The chemical problem at this site was one of mixed character. The target, a Kazal-like domain-containing protein from the oyster family Ostreidae, presented a loop rich in greasy side chains (P28, M29, W31, I32 and P33), but charged and polar groups sat close by: E45 and R49 on a helix, K61 and S64 further along the chain. A binder had to cover the greasy part snugly while answering the charges around it. The binder was an antibody Fv, with one heavy-chain and one light-chain variable domain. Every structure and every binding effect described here was predicted by computation, and none was measured.

Target sequence: MKTAFIFIVLFAYVCCVDQSTHCNMVCPMSWIPLCGSDGHTYSNECELRVTNCLQKSNIVKVRSGTCDTDTVG

Starting heavy-chain and light-chain sequences: VH: EVQLQQPGPVLVKPGASVRMSCKASGYSFTSAAYNWVKQSHGKSLEWIGIIIPHDGDTKYNQKFKGKATLTVDTSSSTAYMELNSLTSEDSAVYYCTRRDKDGESGEIYVYWGQGTSVTVSS VL: DVVLTQTPLSLPVNIGDQASISCKSTKSLLDDDGNNLLDWYLQKPGQSPQLLIYLASNRASGVPDRFSGSGSGTDFTLKISRVEAEDLGVYYCFQHYSQLTFGSGTKLEIK

Predicted complex (target, then binder):
């Protein structure tokens, strides 16, 4: 087996192993809610982005606030 | 009208527990986040923790882990905080506060209860 | 932990004066969506705190336009263009990025 081939495979492996580090799991604790297209309430935009990253999904914001449509009186 | 109702002053003995309520009225209980805040006499405000009734998620200030327990009862629109193993350092006013976001305007509204004064005395 | 440092701790004023209160954070409060996760509260004597400014610069409903908030990242300012008697009390900054914390407070009082 040629040395150049081993180096290319190892480089590609390293790139793939780092894919999980692209999901930044750290979000602010702020309550700035939104309703996702999956019907789930997210505490803030960061929490939606984390969910999409981890699940490899395309959940979009369907409205500001909770999925509960009640308003402040 | 949005209101958060908290009980009046309580006197408790060292080593006891106290559970205080925060009853919400005039709006949906599950559309907001509820925080608990301590204010000792002559001192600043300290955040204790947050509970989100929609999913039951809780987070605590590290200082209050093991001291405070936050719960909700959605059927009565009430948030609760329990403080255990009380000492004189727990004597303070304890506020509940509610944070809302209007779905159309995106405006933030914050409502505060009047506070419960807790006095720990032998 | 995020520490909020307010200056001054006491601010004596005359009615009609301009007032300025600083809040400095040990960590940037700017999130990835461009929001500065800092609010301002007023606690009048014998009352619960009330929201004045949210997300650094937005006036809460019913707050007079003589109140303004500014700043980004670590440095924030609350200004009152013309102090009125009803503005007296203790002002707190509050961050909700990490571990939710209040500043030490600034007491606005008559000279």
């Amino acid at each position: 087996m040629k040395t150049a081939f081993i180096f290319i495979v190892l480089f590609a492996y390293v790139c793939c192993v780092d894919q999980s580090t692209h999901c930044n799991m750290v979000c602010p604790m702020s309550w700035i809610p939104l309703c996702g297209s999956d019907g789930h309430t997210y505490s803030n935009e960061c929490e939606l982005r984390v969910t999409n990253c981890l699940q490899k999904s395309n959940i979009v914001k369907v409205r500001s606030g909770t999925c509960d449509t009640d308003t402040v009186g | 009208e949005v209101q958060l109702q908290q009980p009046g002053p309580v006197l408790v003995k060292p080593g006891a527990s106290v559970r205080m309520s925060c009853k919400a009225s005039g709006y949906s209980f599950t559309s907001a986040a509820y925080n608990w805040v301590k204010q000792s006499h002559g001192k600043s405000l300290e955040w204790i923790g947050i509970i989100i009734p929609h999913d039951g998620d809780t987070k605590y200030n590290q200082k209050f882990k093991g001291k405070a327990t936050l719960t909700v009862d959605t059927s009565s629109s009430t948030a609760y905080m329990e403080l255990n193993s009380l000492t004189s350092e727990d004597s303070a006013v304890y506020y509940c506060t509610r944070r809302d976001k209007d779905g159309e305007s995106g405006e933030i509204y914050v409502y505060w209860g009047q506070g419960t004064s807790v006095t720990v005395s032998s | 932990d995020v520490v909020l440092t307010q200056t001054p701790l006491s601010l004596p004023v005359n009615i009609g004066d301009q007032a300025s209160i600083s809040c400095k954070s040990t960590k940037s409060l700017l999130d990835d969506d461009g929001n500065n996760l800092l609010d301002w509260y007023l606690q009048k004597p014998g009352q619960s705190p009330q929201l004045l400014i949210y997300l650094a610069s937005n006036r809460a409903s019913g707050v007079p336009d003589r109140f303004s908030g500014s700043g980004s990242g670590t440095d924030f300012t609350l200004k009152i263009s013309r102090v009125e008697a009803e503005d007296l009390g203790v002002y707190y900054c509050f961050q909700h990025y990490s571990q939710l914390t209040f500043g030490s407070g600034t007491k606005l009082e008559i000279k």

Residues are numbered sequentially along each chain. In the starting model, the heavy chain lay mostly over the target's W31, I32 and P33, and the light chain covered P28, M29 and S30 and reached E45 and R49. Substitutions were tried one per round, each on the best design so far.

The first round tested light-chain D31L, in CDR-L1. The aspartate made only marginal contact with the target's P28. In comparison to the best design so far, the binder carrying D31L showed a predicted loss of affinity for the target, so the aspartate stayed. The new leucine could not be placed with confidence, and since the old residue did so little at the interface, the contacts do not explain the loss.

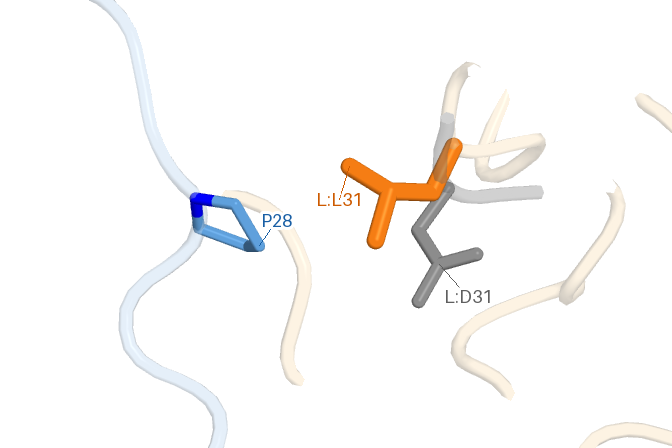
Light-chain D31L near the target's P28, with the old side chain in gray, the new one in orange and the target's residues in blue. The close-ups each come from a single predicted structure, whose polar contacts are dashed; some don't hold up in repeat predictions, and the text doesn't count them.

The next round moved to CDR-L3 with light-chain H96F. H96 packed against the target's S30 and also paired with it backbone to backbone. Binding to the target under H96F was predicted to be impaired, and the histidine was retained. The model gave no reliable position for the phenylalanine. One possible reason is that a nonpolar ring was a poorer neighbor for a polar serine.

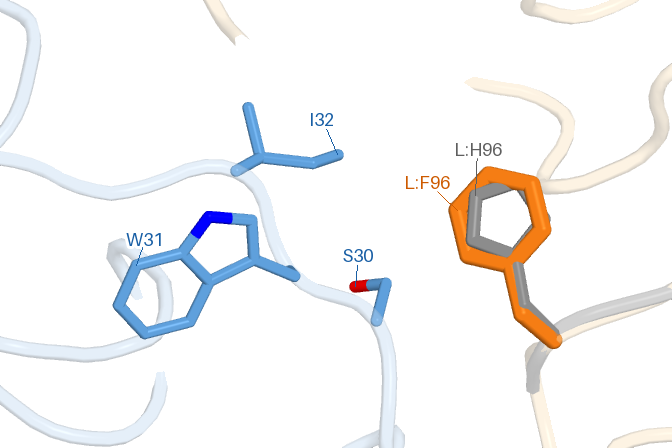
Light-chain H96F laid onto the earlier design's pose, with the target's S30, W31 and I32.

Heavy-chain G106D followed, in CDR-H3. The glycine, having no side chain, just grazed the target's S64. Introducing G106D into the binder raised its predicted affinity for the target, and the substitution was carried forward. In the model, D106 formed a hydrogen bond to S64. The likely reason is simple: a polar side chain now stood where there had been none, facing a polar partner.

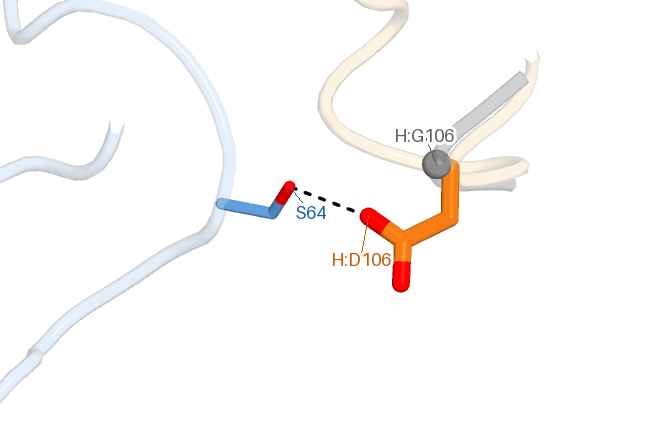
Heavy-chain G106D beside the target's S64.

With D106 in place, heavy-chain I52A was tried in CDR-H2, where the isoleucine packed on the target's W31. The model estimated that I52A strongly diminished binding, and I52 was kept. The alanine's placement was uncertain, but the inference is plain: alanine is much smaller than isoleucine and offers less greasy surface to a large tryptophan.

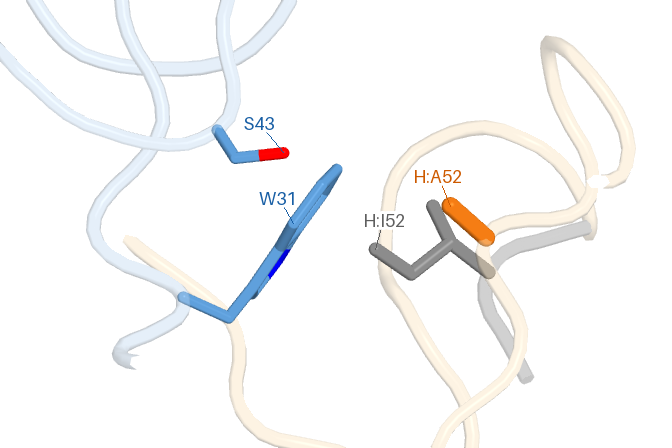
Heavy-chain I52A with the target's W31 and S43.

Light-chain D33I came next, in CDR-L1. D33 had a divided role. It formed a salt bridge with the target's R49, yet it also packed on E45, whose negative charge matched its own. According to the structural model, D33I decreased binding to the target, and the aspartate remained. No dependable pose emerged for the isoleucine. An uncharged side chain cannot form a salt bridge with R49, which probably outweighed any relief from the like charge of E45.

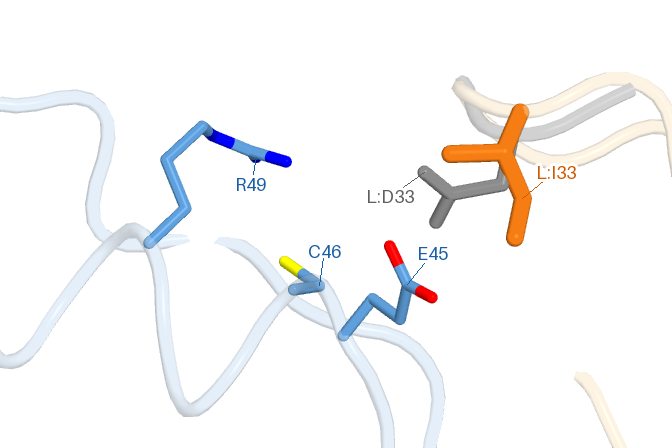
Light-chain D33I with the target's E45, C46 and R49.

The following round replaced a CDR-L2 residue, light-chain L55Y. L55 packed on the target's I32, one greasy side chain against another. In comparison to the best design so far, the binder carrying L55Y showed a large predicted loss of affinity for the target, so the leucine was kept. The tyrosine could not be positioned confidently; its greater size may have been hard to accommodate where leucine had fitted.

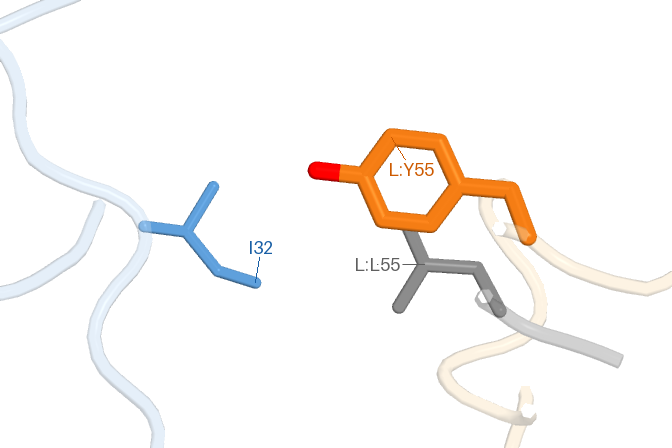
Light-chain L55Y with the target's I32.

Light-chain position 33 was then revisited with D33K, which reversed the charge of the residue that bridged to the target's R49 and sat against E45. Binding to the target under D33K was predicted to be impaired, and D33 again stayed. The lysine had no well-defined pose. A positive side chain might have suited E45, but it would have been repelled by R49, which is the likelier explanation for the loss.

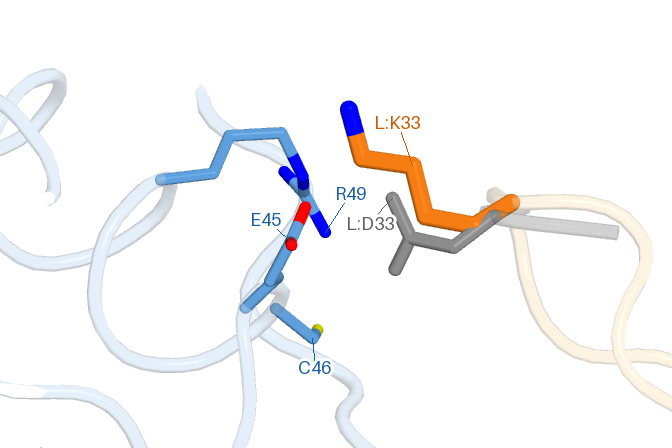
Light-chain D33K with the target's E45, C46 and R49.

Heavy-chain K101Y returned to CDR-H3. K101 packed on the target's I32 and P33 and hydrogen-bonded to S64, but its positive charge lay close to that of the target's K61. Introducing K101Y into the binder raised its predicted affinity for the target, and Y101 joined D106 in the best design so far. The tyrosine packed on I32, P33, S64 and G65, while the hydrogen bond from D106 to S64 disappeared. The gain probably came from trading a charge near K61 for a broad aromatic surface.

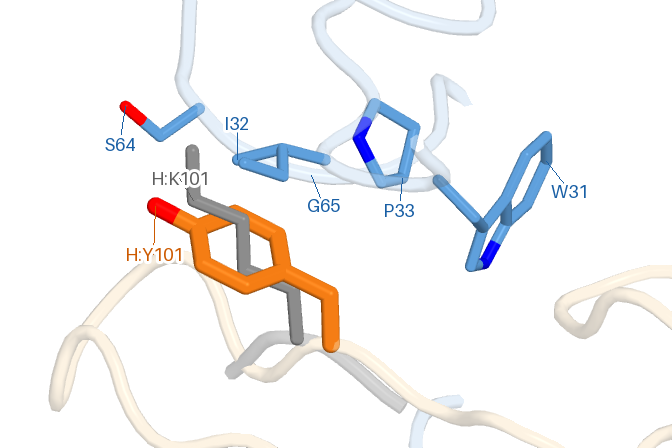
Heavy-chain K101Y with the target's W31, I32, P33, S64 and G65.

Heavy-chain G103Q altered the same loop. G103 lay at the margin of the interface, near the target's S64 and G65. The model estimated that G103Q greatly diminished binding, and the glycine was retained. Q103 did gain a hydrogen bond to the target's R63, but Y101 no longer packed on I32. A long side chain in place of glycine may have disturbed the loop, at a cost the new bond did not repay.

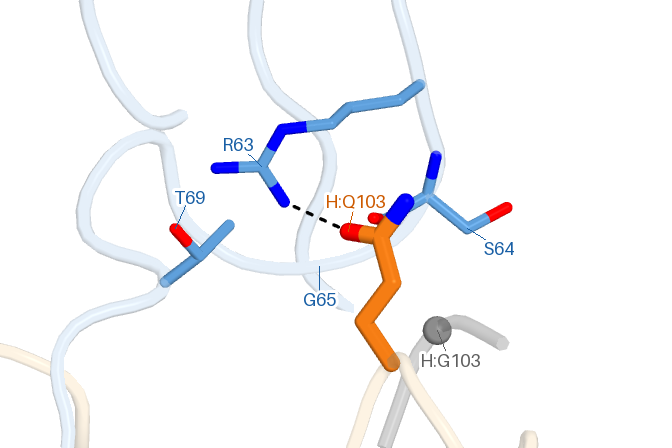
Heavy-chain G103Q with the target's R63, S64, G65 and T69.

Light-chain Y97F, in CDR-L3, was a subtle change, removing only a hydroxyl group. Y97 packed on the target's P28 and paired backbone to backbone with M29. According to the structural model, Y97F left binding to the target essentially unaffected, and Y97 was kept. F97 made the same two contacts, which suggests that the ring mattered here and the hydroxyl did not.

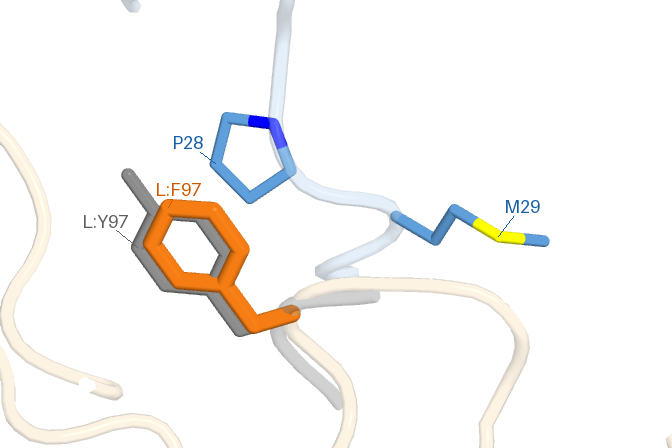
Light-chain Y97F with the target's P28 and M29.

Heavy-chain R99Y tested another CDR-H3 residue. R99 packed on the target's W31 and hydrogen-bonded to it through its own backbone. In comparison to the best design so far, the binder carrying R99Y showed a predicted loss of affinity for the target, and the arginine stayed. Y99 still packed on W31, but the backbone hydrogen bond was gone, which may account for the loss.

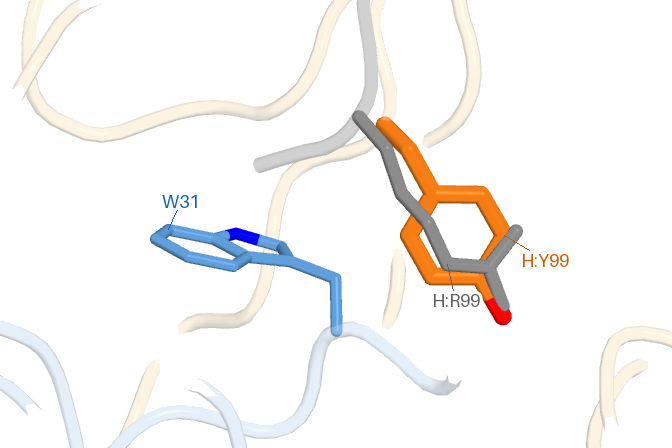
Heavy-chain R99Y with the target's W31.

Light-chain L100Y then changed a CDR-L3 leucine that packed on the target's M29. Binding to the target under L100Y was predicted to be improved, and Y100 was carried forward. The tyrosine kept the packing on M29, and its side chain added a hydrogen bond to that residue's backbone. The likely advantage was a side chain both greasy and polar, able to do two jobs at once.

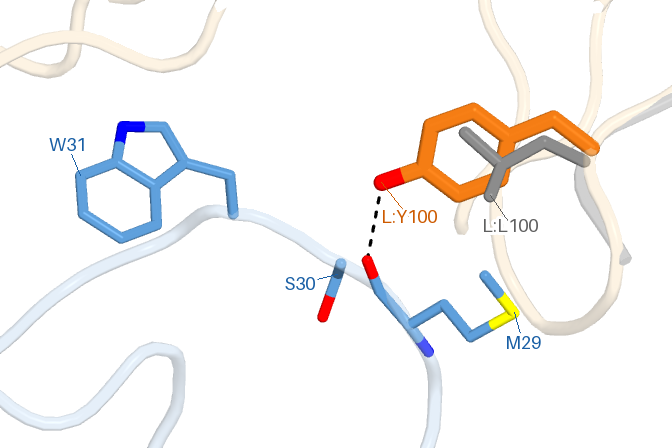
Light-chain L100Y with the target's M29, S30 and W31.

Light-chain L37F was tried in CDR-L1, where L37 packed on the target's P28 and S30. Introducing L37F into the binder sharply lowered its predicted affinity for the target, so L37 remained. F37 held on to both contacts, and a few new ones appeared elsewhere, but heavy-chain R99 lost its packing on W31 and light-chain D33 its packing on E45. The bulkier ring may have upset the fit around it.

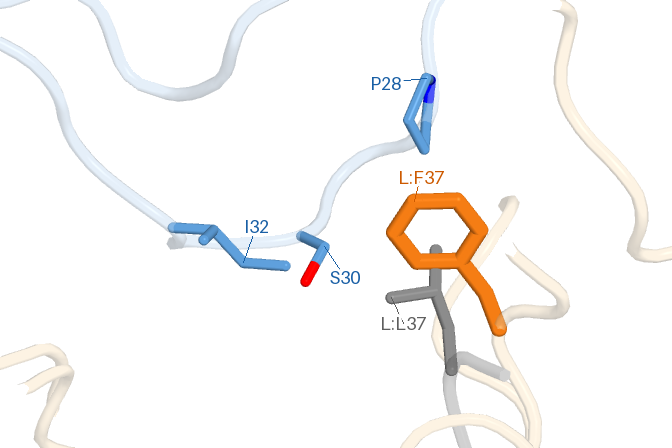
Light-chain L37F with the target's P28, S30 and I32.

Light-chain D33H offered a third alternative to the aspartate that bridged to the target's R49 and packed on E45. The model estimated that D33H diminished binding, and D33 was kept once more. H33 packed on E45 and hydrogen-bonded to it, but the salt bridge with R49 was lost. Without aspartate's negative charge, the better match to E45 was apparently not enough.

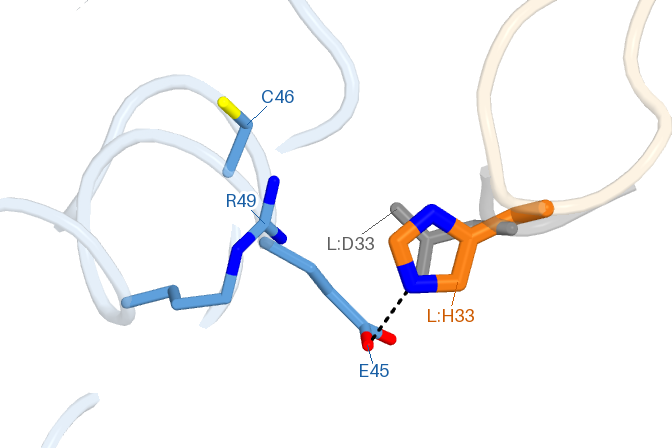
Light-chain D33H with the target's E45, C46 and R49.

Heavy-chain A33F, in CDR-H1, put a large ring where a small alanine had packed on the target's W31. According to the structural model, A33F strongly decreased binding to the target, and the alanine stayed. The phenylalanine found no trustworthy pose, probably because there was too little room for it beside the tryptophan.

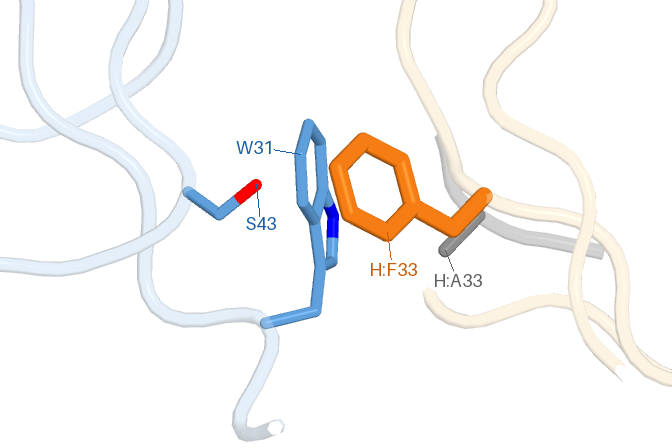
Heavy-chain A33F laid onto the earlier design's pose, with the target's W31 and S43.

The best design overall therefore carried heavy-chain G106D and K101Y and light-chain L100Y. Its predicted gain over the start was large, though confidence in its modelled interface was only moderate.

Final heavy-chain and light-chain sequences: VH: EVQLQQPGPVLVKPGASVRMSCKASGYSFTSAAYNWVKQSHGKSLEWIGIIIPHDGDTKYNQKFKGKATLTVDTSSSTAYMELNSLTSEDSAVYYCTRRDYDGESDEIYVYWGQGTSVTVSS VL: DVVLTQTPLSLPVNIGDQASISCKSTKSLLDDDGNNLLDWYLQKPGQSPQLLIYLASNRASGVPDRFSGSGSGTDFTLKISRVEAEDLGVYYCFQHYSQYTFGSGTKLEIK

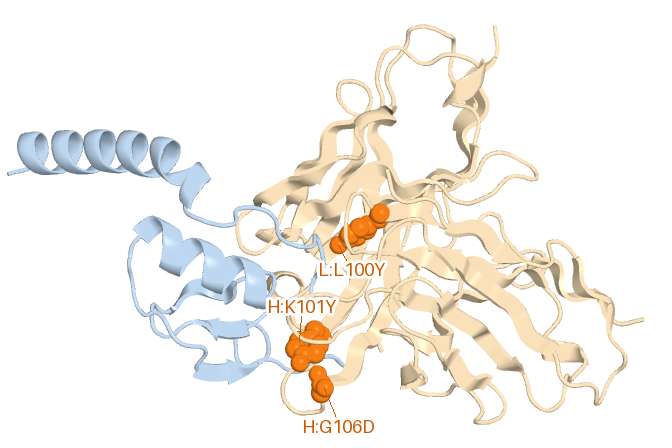
The whole final complex, with the target in pale blue, the binder in pale orange and the side chains that differ from the start shown as orange spheres.

What does this target want from a binder? The predictions favor a close greasy fit over its exposed loop. Around the target's W31, they favor heavy-chain I52 for its bulk, A33 for its smallness, and R99 over tyrosine. Light-chain L55 and L37 suit I32 and the P28–S30 stretch, and the larger aromatic rings tried there should be avoided. Aromatic residues do help in particular places: heavy-chain Y101 over I32 and P33, light-chain Y100 at M29, and a ring at light-chain 97 against P28, with or without its hydroxyl. Light-chain position 33 needs a negative charge for R49, since greasy, positive and histidine replacements were all predicted to weaken binding. Heavy-chain G103 is best left as glycine, and light-chain H96 was preferred to phenylalanine. Light-chain D31 was preferred to leucine, for reasons the contacts leave open. Heavy-chain D106 helped when it was introduced, but its bond to S64 vanished once Y101 arrived, so its share in the final design remains uncertain.